Side-chain chemistry at the interface of a nanobody and a DUF2693 domain-containing protein

The starting design was a 122-residue nanobody (VHH), modelled against a largely helical patch of its target, a DUF2693 domain-containing protein. All structures and binding effects described here were computed, not measured.

Target sequence: MKKKKKPASFHEALKKKWEIRIMLEKDYTEDAVLWMADRIESLIDYMQYGYALIAYYKQDGTFQFVKATLLPYEGYFHQEYDIQRIEGHIVYWDVELQAWRSFQLENFLEWRPIN

Starting design: QVQLQESGGGLVQPGGSLRLSCAASGFSSNVTLMSWVRQAPGEGREWVSAISYNVGRTYYADSVKGRFTIARDNVKNTLYLLMDSLKSDDTAVYYCARKERRPGTPRAITIWGQGTQVTVSS

Computed backbone of the complex, before any changes:
């Protein structure tokens, strides 16, 4: 059973940590950074129940476009996923590679749901 | 050309308070972020607090949250750091930093002040 989503003020503090990390590491505008933090929150929430296409850059600048989920997380790690543990990397199950991968949250570009 | 000058540092006892100021001259309209960064003896620089230029969102390192308050005065072009409940671990040189996008370059640059010493000692 998935944990109930925490109050908005609790997620606001977490998103502020993501925002400042992105602002310090990248040259995005403030509006873009706020948008990115919101998109990342929604991506993490969605991947716990479904599949997403994620666009991001690797640290070497290589563009990545992946089918990702967190559905097998509890089966692999024997614990519930905890969004509060995200400090700088977003972990996901790569559906095509059948392996756990991650990317730095400041390298996130966009995502959309898939079925 | 923007120049940053910090002031307000000094010697204070544990539990005390200080207010740091950072005056900017030669203002640029491309500011994105204003920050306080500190460097303790023998350590690297540690980010302390930041405020975004347009929206004014405030950010704090976990080590100072609840004790420090960042503020800015847009008219005076001055950044402040109010430090309360100071601890010996807060002893450091405090630098003001300003992230700007410059015409003719696609990347932001960071402009640093010269620093102001804060010493917390009994």
């Amino acid at each position: 059973m998935k944990k109930k989503k925490k109050p908005a003020s609790f997620h606001e503090a977490l998103k502020k940590k993501w925002e400042i990390r992105i602002m310090l590491e990248k040259d995005y505008t403030e509006d873009a950074v706020l948008w990115m933090a919101d998109r990342i929150e929604s991506l993490i929430d969605y991947m716990q129940y479904g599949y997403a296409l994620i666009a991001y850059y690797k640290q070497d600048g290589t563009f990545q476009f992946v089918k990702a989920t967190l559905l097998p997380y509890e089966g692999y790690f024997h614990q519930e996923y905890d969004i509060q543990r995200i400090e700088g990397h977003i972990v996901y199950w790569d559906v095509e590679l059948q392996a756990w991968r991650s990317f730095q949250l400041e390298n996130f570009l966009e995502w959309r749901p898939i079925n | 050309q923007v120049q940053l000058q910090e002031s307000g540092g000094g010697l204070v006892q544990p539990g005390g308070s200080l207010r740091l100021s950072c005056a900017a001259s030669g203002f640029s309209s491309n500011v994105t972020l204003m920050s306080w960064v500190r460097q303790a003896p023998g350590e690297g620089r540690e980010w302390v607090s930041a405020i975004s230029y347009n929206v004014g969102r405030t950010y704090y390192a976990d080590s100072v949250k609840g004790r420090f308050t960042i503020a800015r005065d847009n008219v005076k072009n001055t950044l402040y750091l109010l430090m309360d409940s100071l601890k010996s671990d807060d002893t450091a040189v405090y630098y003001c930093a300003r992230k700007e996008r410059r015409p003719g370059t696609p990347r932001a640059i960071t402009i640093w002040g010269q620093g102001t010493q804060v010493t917390v000692s009994s």

Residues are numbered sequentially along each chain, not by an antibody scheme. The binder's Leu33, Trp47 and Tyr59 covered a nonpolar patch formed by target Ile20, Met23 and Leu24. In CDR2, Arg57 formed salt bridges with target Glu12 and Glu19, while Ser52, Asn54 and Val55 gathered around target Glu30. From CDR3, Lys99, Arg101 and Ala108 held the target loop at Asp27, and framework Asp62 paired with target Lys17.

1. Y59F, in CDR2, lowered predicted affinity relative to the starting design. Tyr59 had rested against target Lys16, Glu19, Ile20 and Met23 and hydrogen-bonded to Glu19. Phenylalanine keeps the ring but lacks the hydroxyl, which suggested that this bond mattered, although the variant could not be placed reliably.

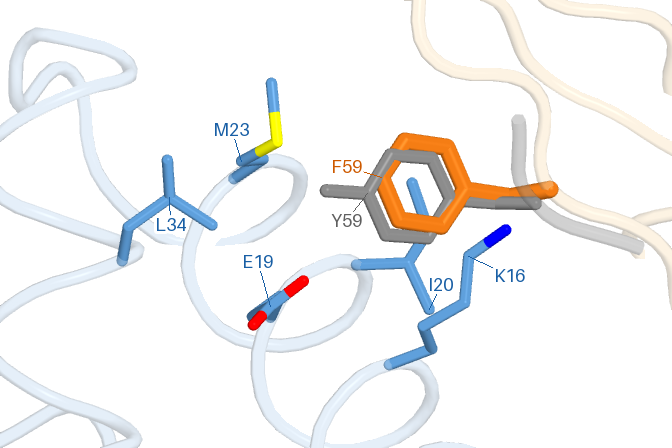
Y59F near target Lys16, Glu19, Ile20 and Met23, with the old side chain gray, the new one orange and target residues blue. Here and below, any dashes link polar atoms that lie close in one sampled model; the discussion ignores those that don't recur across predictions.

2. Predicted affinity was also lower with Y59I. The new contacts were uncertain, but isoleucine offers neither a flat ring nor a hydrogen-bond donor for target Glu19. Hydrophobicity alone was apparently insufficient.

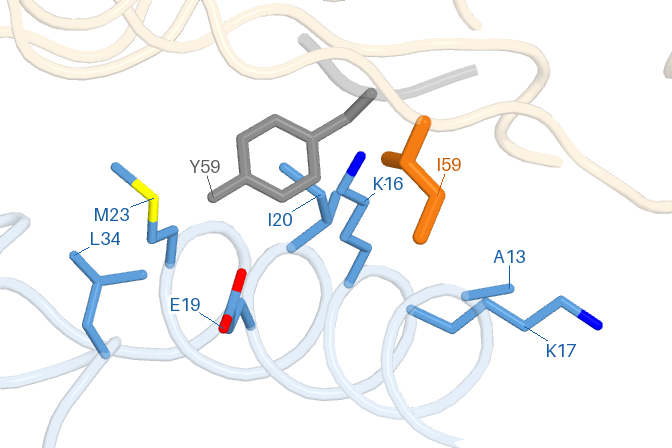
Y59I among target Lys16, Glu19, Ile20 and Met23.

3. G56Y gave lower predicted affinity. Gly56 in CDR2 had only grazed target Glu30, and the variant had no dependable pose, so contacts did not explain the result. The loop may have needed glycine's small size or backbone freedom.

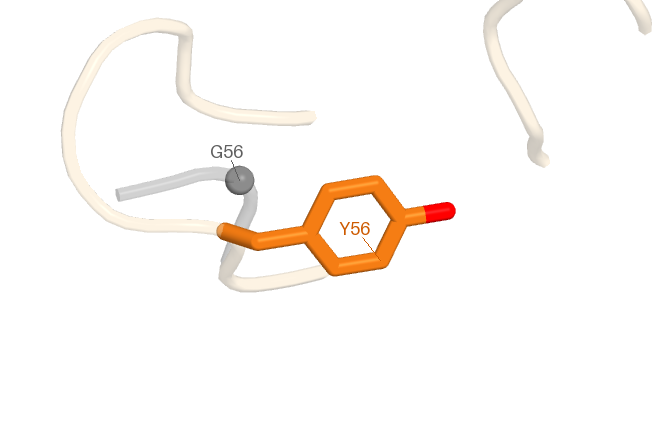
The site of G56Y, with no target residue close enough to draw.

4. N54R raised predicted affinity. This CDR2 position kept its backbone hydrogen bond to target Glu30 and added a salt bridge to Asp31. The gain probably came from a long, positive side chain reaching an acid that asparagine had left unengaged. This variant became the best design so far and the basis of the next trial.

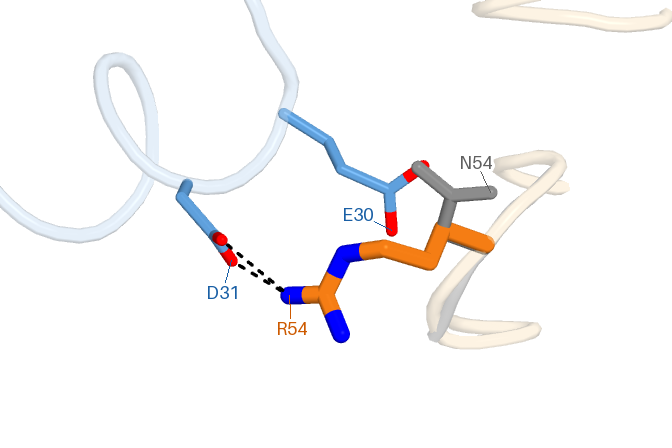
N54R beside target Glu30 and Asp31.

5. With A108L, predicted affinity was lower than for the best design so far. Ala108 in CDR3 had sat against target Asp27 and made a backbone hydrogen bond to it. Leucine's placement was unresolved, but its bulk may have prevented that close approach.

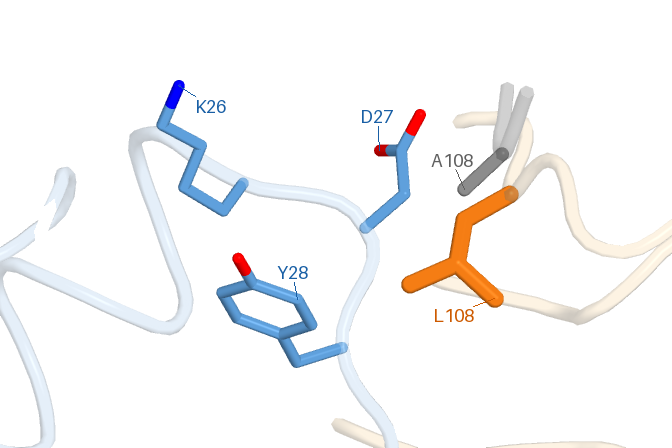
A108L near target Lys26, Asp27 and Tyr28.

6. The pair R101F+A108V lowered predicted affinity. Both CDR3 positions had engaged target Asp27, with Arg101 hydrogen-bonding to its backbone. A phenylalanine side chain cannot donate that bond, and valine is bulkier than alanine. With two mutations and no trustworthy pose, neither could be singled out.

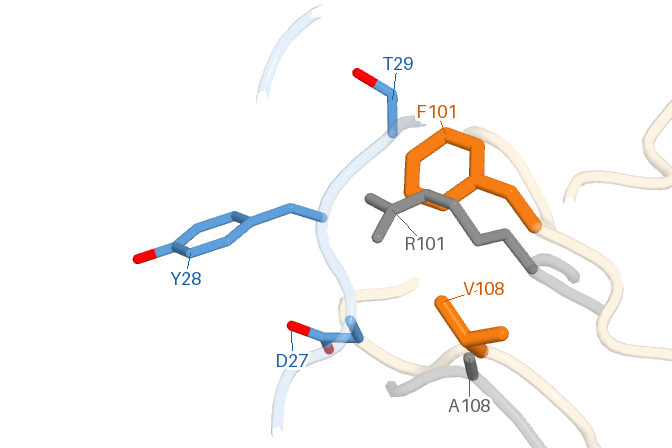
R101F+A108V with target Asp27, Tyr28 and Thr29.

7. Y53H left predicted affinity about the same. Tyrosine and histidine both merely brushed target Glu30, suggesting that this CDR2 side chain contributed little to the interface. Tyr53 was retained.

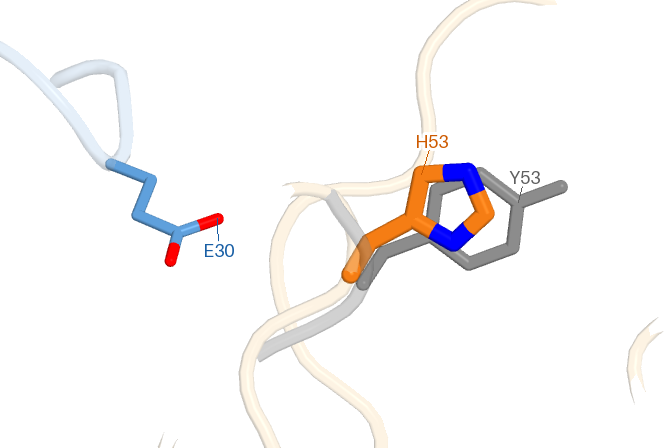
Y53H next to target Glu30.

8. Y59N made predicted affinity far lower. Although asparagine can form hydrogen bonds, it was probably too short and polar to replace a ring lying across target Ile20 and Met23. Its own contacts could not be established.

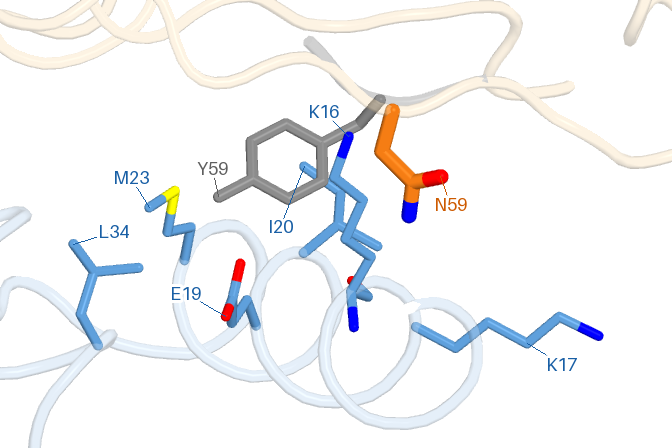
Y59N laid onto the earlier design's pose, near target Glu19, Ile20 and Met23.

9. Predicted affinity was lower for R54S+R101H. Serine lacks the charge that had paired Arg54 with target Asp31, and histidine has less reach than Arg101 toward the backbone of target Asp27. Either or both could have been responsible, and the pose remained uncertain.

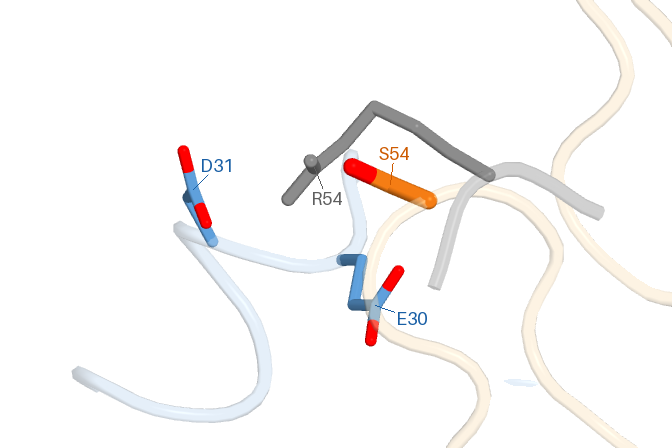
R54S beside target Glu30 and Asp31.

10. Y59F, now in the design carrying Arg54, again lowered predicted affinity. No reliable pose emerged, but the tyrosine hydroxyl's bond to target Glu19 seemed to matter even with an extra salt bridge elsewhere.

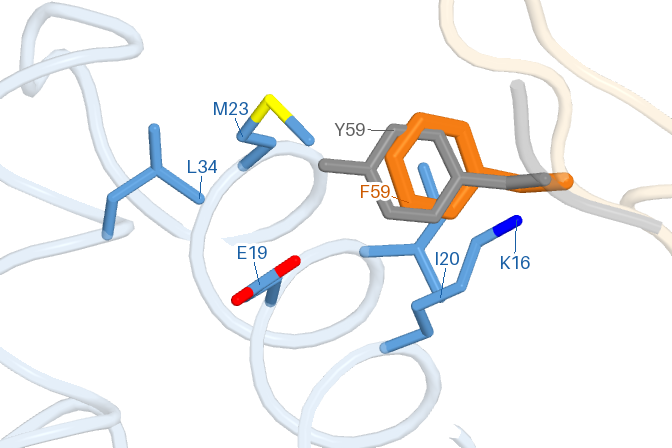
Y59F among target Lys16, Glu19, Ile20 and Met23.

11. R57M gave much lower predicted affinity. Arg57 had formed salt bridges with target Glu12 and Glu19 while lying against Lys16 and Leu34. Methionine is long and flexible but neutral, so lost charge pairing was the likely cause, though its contacts were unknown.

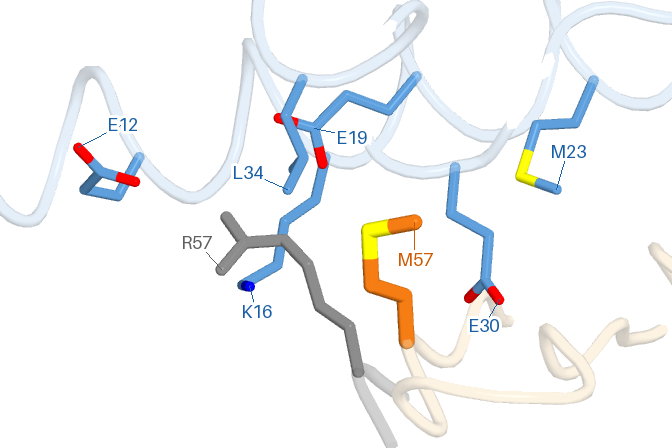
R57M with target Glu12, Lys16, Glu19 and Leu34.

12. Predicted affinity was higher with V55K. Lysine preserved valine's packing and backbone hydrogen bond with target Glu30, and added contact with Leu34 and a salt bridge to Asp31. Its hydrocarbon stem and charged tip appeared to suit this mixed surface. The design with Arg54 and Lys55 became the best so far.

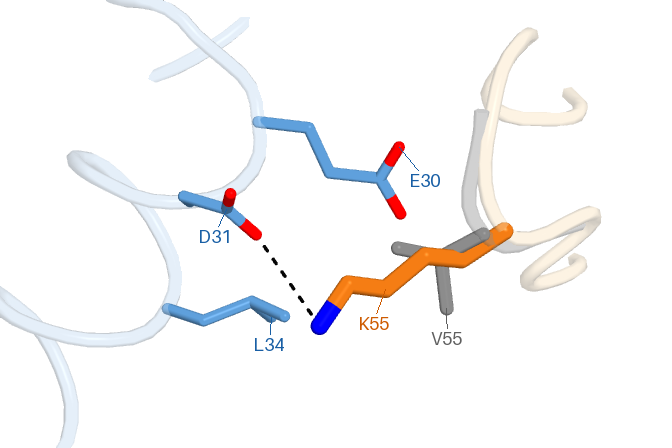
V55K near target Glu30, Asp31 and Leu34.

13. R57Y lowered predicted affinity sharply. In the best design so far, Arg57 paired with target Glu19 and touched Leu34, despite the nearby positive charge of Lys16. Tyrosine could not be positioned with confidence, but any relief from repulsion was apparently outweighed by losing the salt bridge.

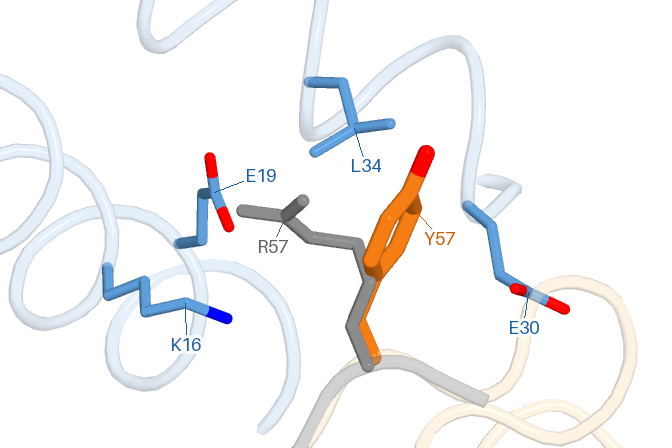
R57Y among target Lys16, Glu19, Glu30 and Leu34.

14. With L33R, predicted affinity was far lower. Leu33 in CDR1 had nestled against target Ile20 and Met23. Burying a charge on that nonpolar patch would be costly, a plausible explanation that the uncertain pose could not confirm.

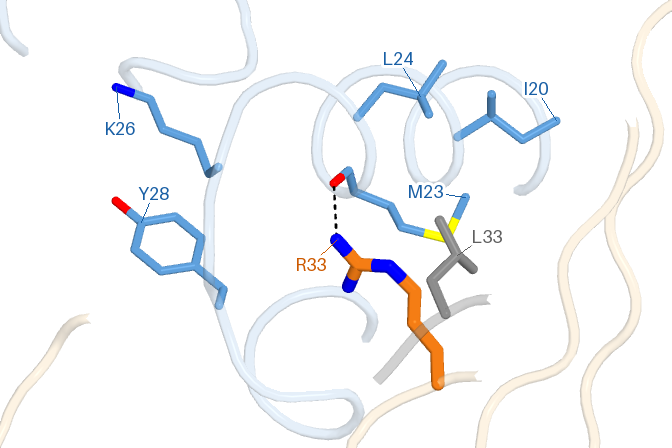
L33R near target Ile20, Met23 and Leu24.

15. Y59K produced much lower predicted affinity. Lysine could in principle pair with target Glu19, but no convincing pose supported this. It lacks the ring that had covered target Ile20 and Met23, and it may also have been repelled by target Lys16.

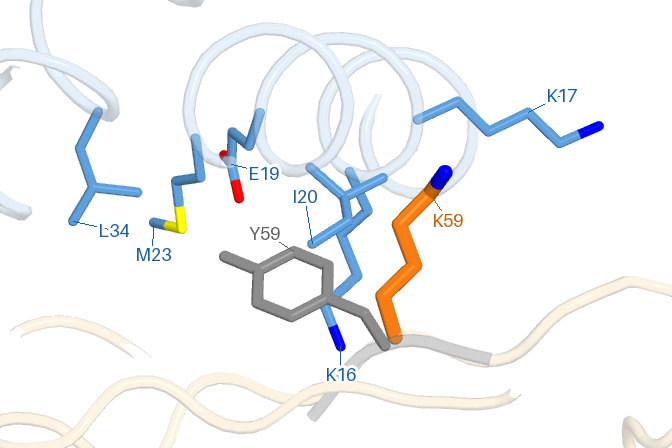
Y59K laid onto the earlier design's pose, near target Lys16, Glu19, Ile20 and Met23.

16. For R57T+A108L, predicted affinity was far lower, and the new contacts were unresolved. Threonine removed the charge facing target Glu19, while leucine added bulk beside target Asp27. A108L alone had been less damaging in an earlier design, so R57T probably added to the loss.

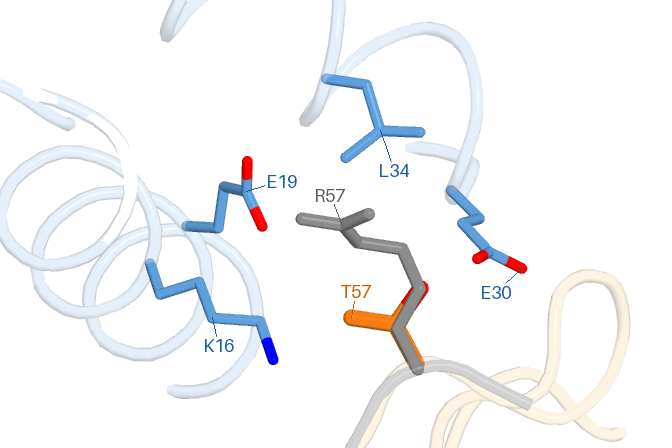
R57T laid onto the earlier design's pose, near target Lys16, Glu19 and Leu34.

17. T32L+T110W made predicted affinity far higher. Neither threonine had maintained contact with the target. Leu32 in CDR1 now lay against target Asp27, and Trp110 in CDR3 against target Leu24, although binder Leu33 lost its contact with target Ile20. The larger nonpolar side chains probably helped by extending the buried surface, but their separate contributions were unknown. Both were kept.

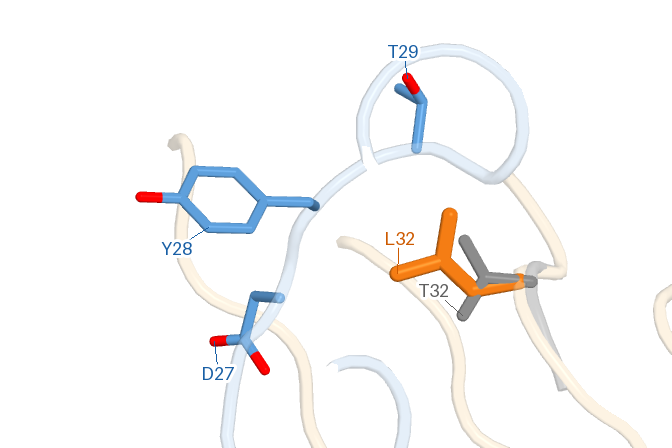
T32L beside target Asp27, Tyr28 and Thr29.

The best design overall carried T32L+N54R+V55K+T110W. Its predicted affinity was far higher than that of the starting design, and its interface was modelled with moderate confidence.

Final design: QVQLQESGGGLVQPGGSLRLSCAASGFSSNVLLMSWVRQAPGEGREWVSAISYRKGRTYYADSVKGRFTIARDNVKNTLYLLMDSLKSDDTAVYYCARKERRPGTPRAIWIWGQGTQVTVSS

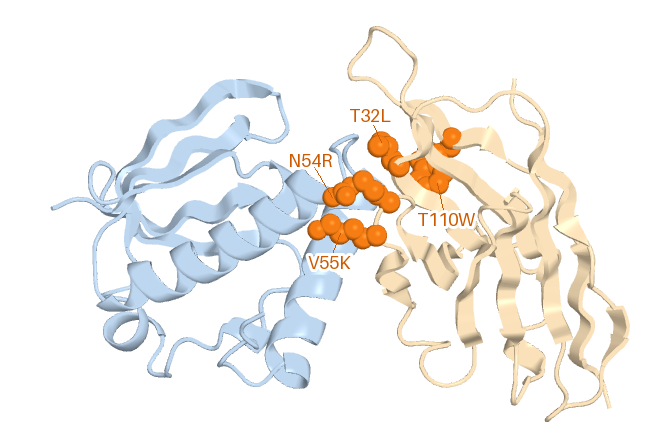
The whole final complex, with the target pale blue, the binder pale orange and the side chains that differ from the start as orange spheres.

For this target, the predictions favored a nonpolar core flanked by positive side chains. Binder Leu33, Trp47, Tyr59 and Trp110 together covered target Ile20, Met23 and Leu24. Tyrosine outranked every replacement at binder position 59, apparently because it supplied both a ring for packing and a hydroxyl for target Glu19. Larger nonpolar residues at binder positions 32 and 110 were favored as a pair.

Long, positive side chains were favored where they could reach target acids: Arg54 and Lys55 for Asp31, and Arg57 for Glu12 and Glu19. Binder Lys99, Arg101 and a small Ala108 held the loop around target Asp27, although Arg101 was never changed alone, and Lys99, like Trp47, was never changed at all. The predictions argued against neutralizing binder position 57, placing a positive charge at 33 or 59, and adding bulk at 56 or 108.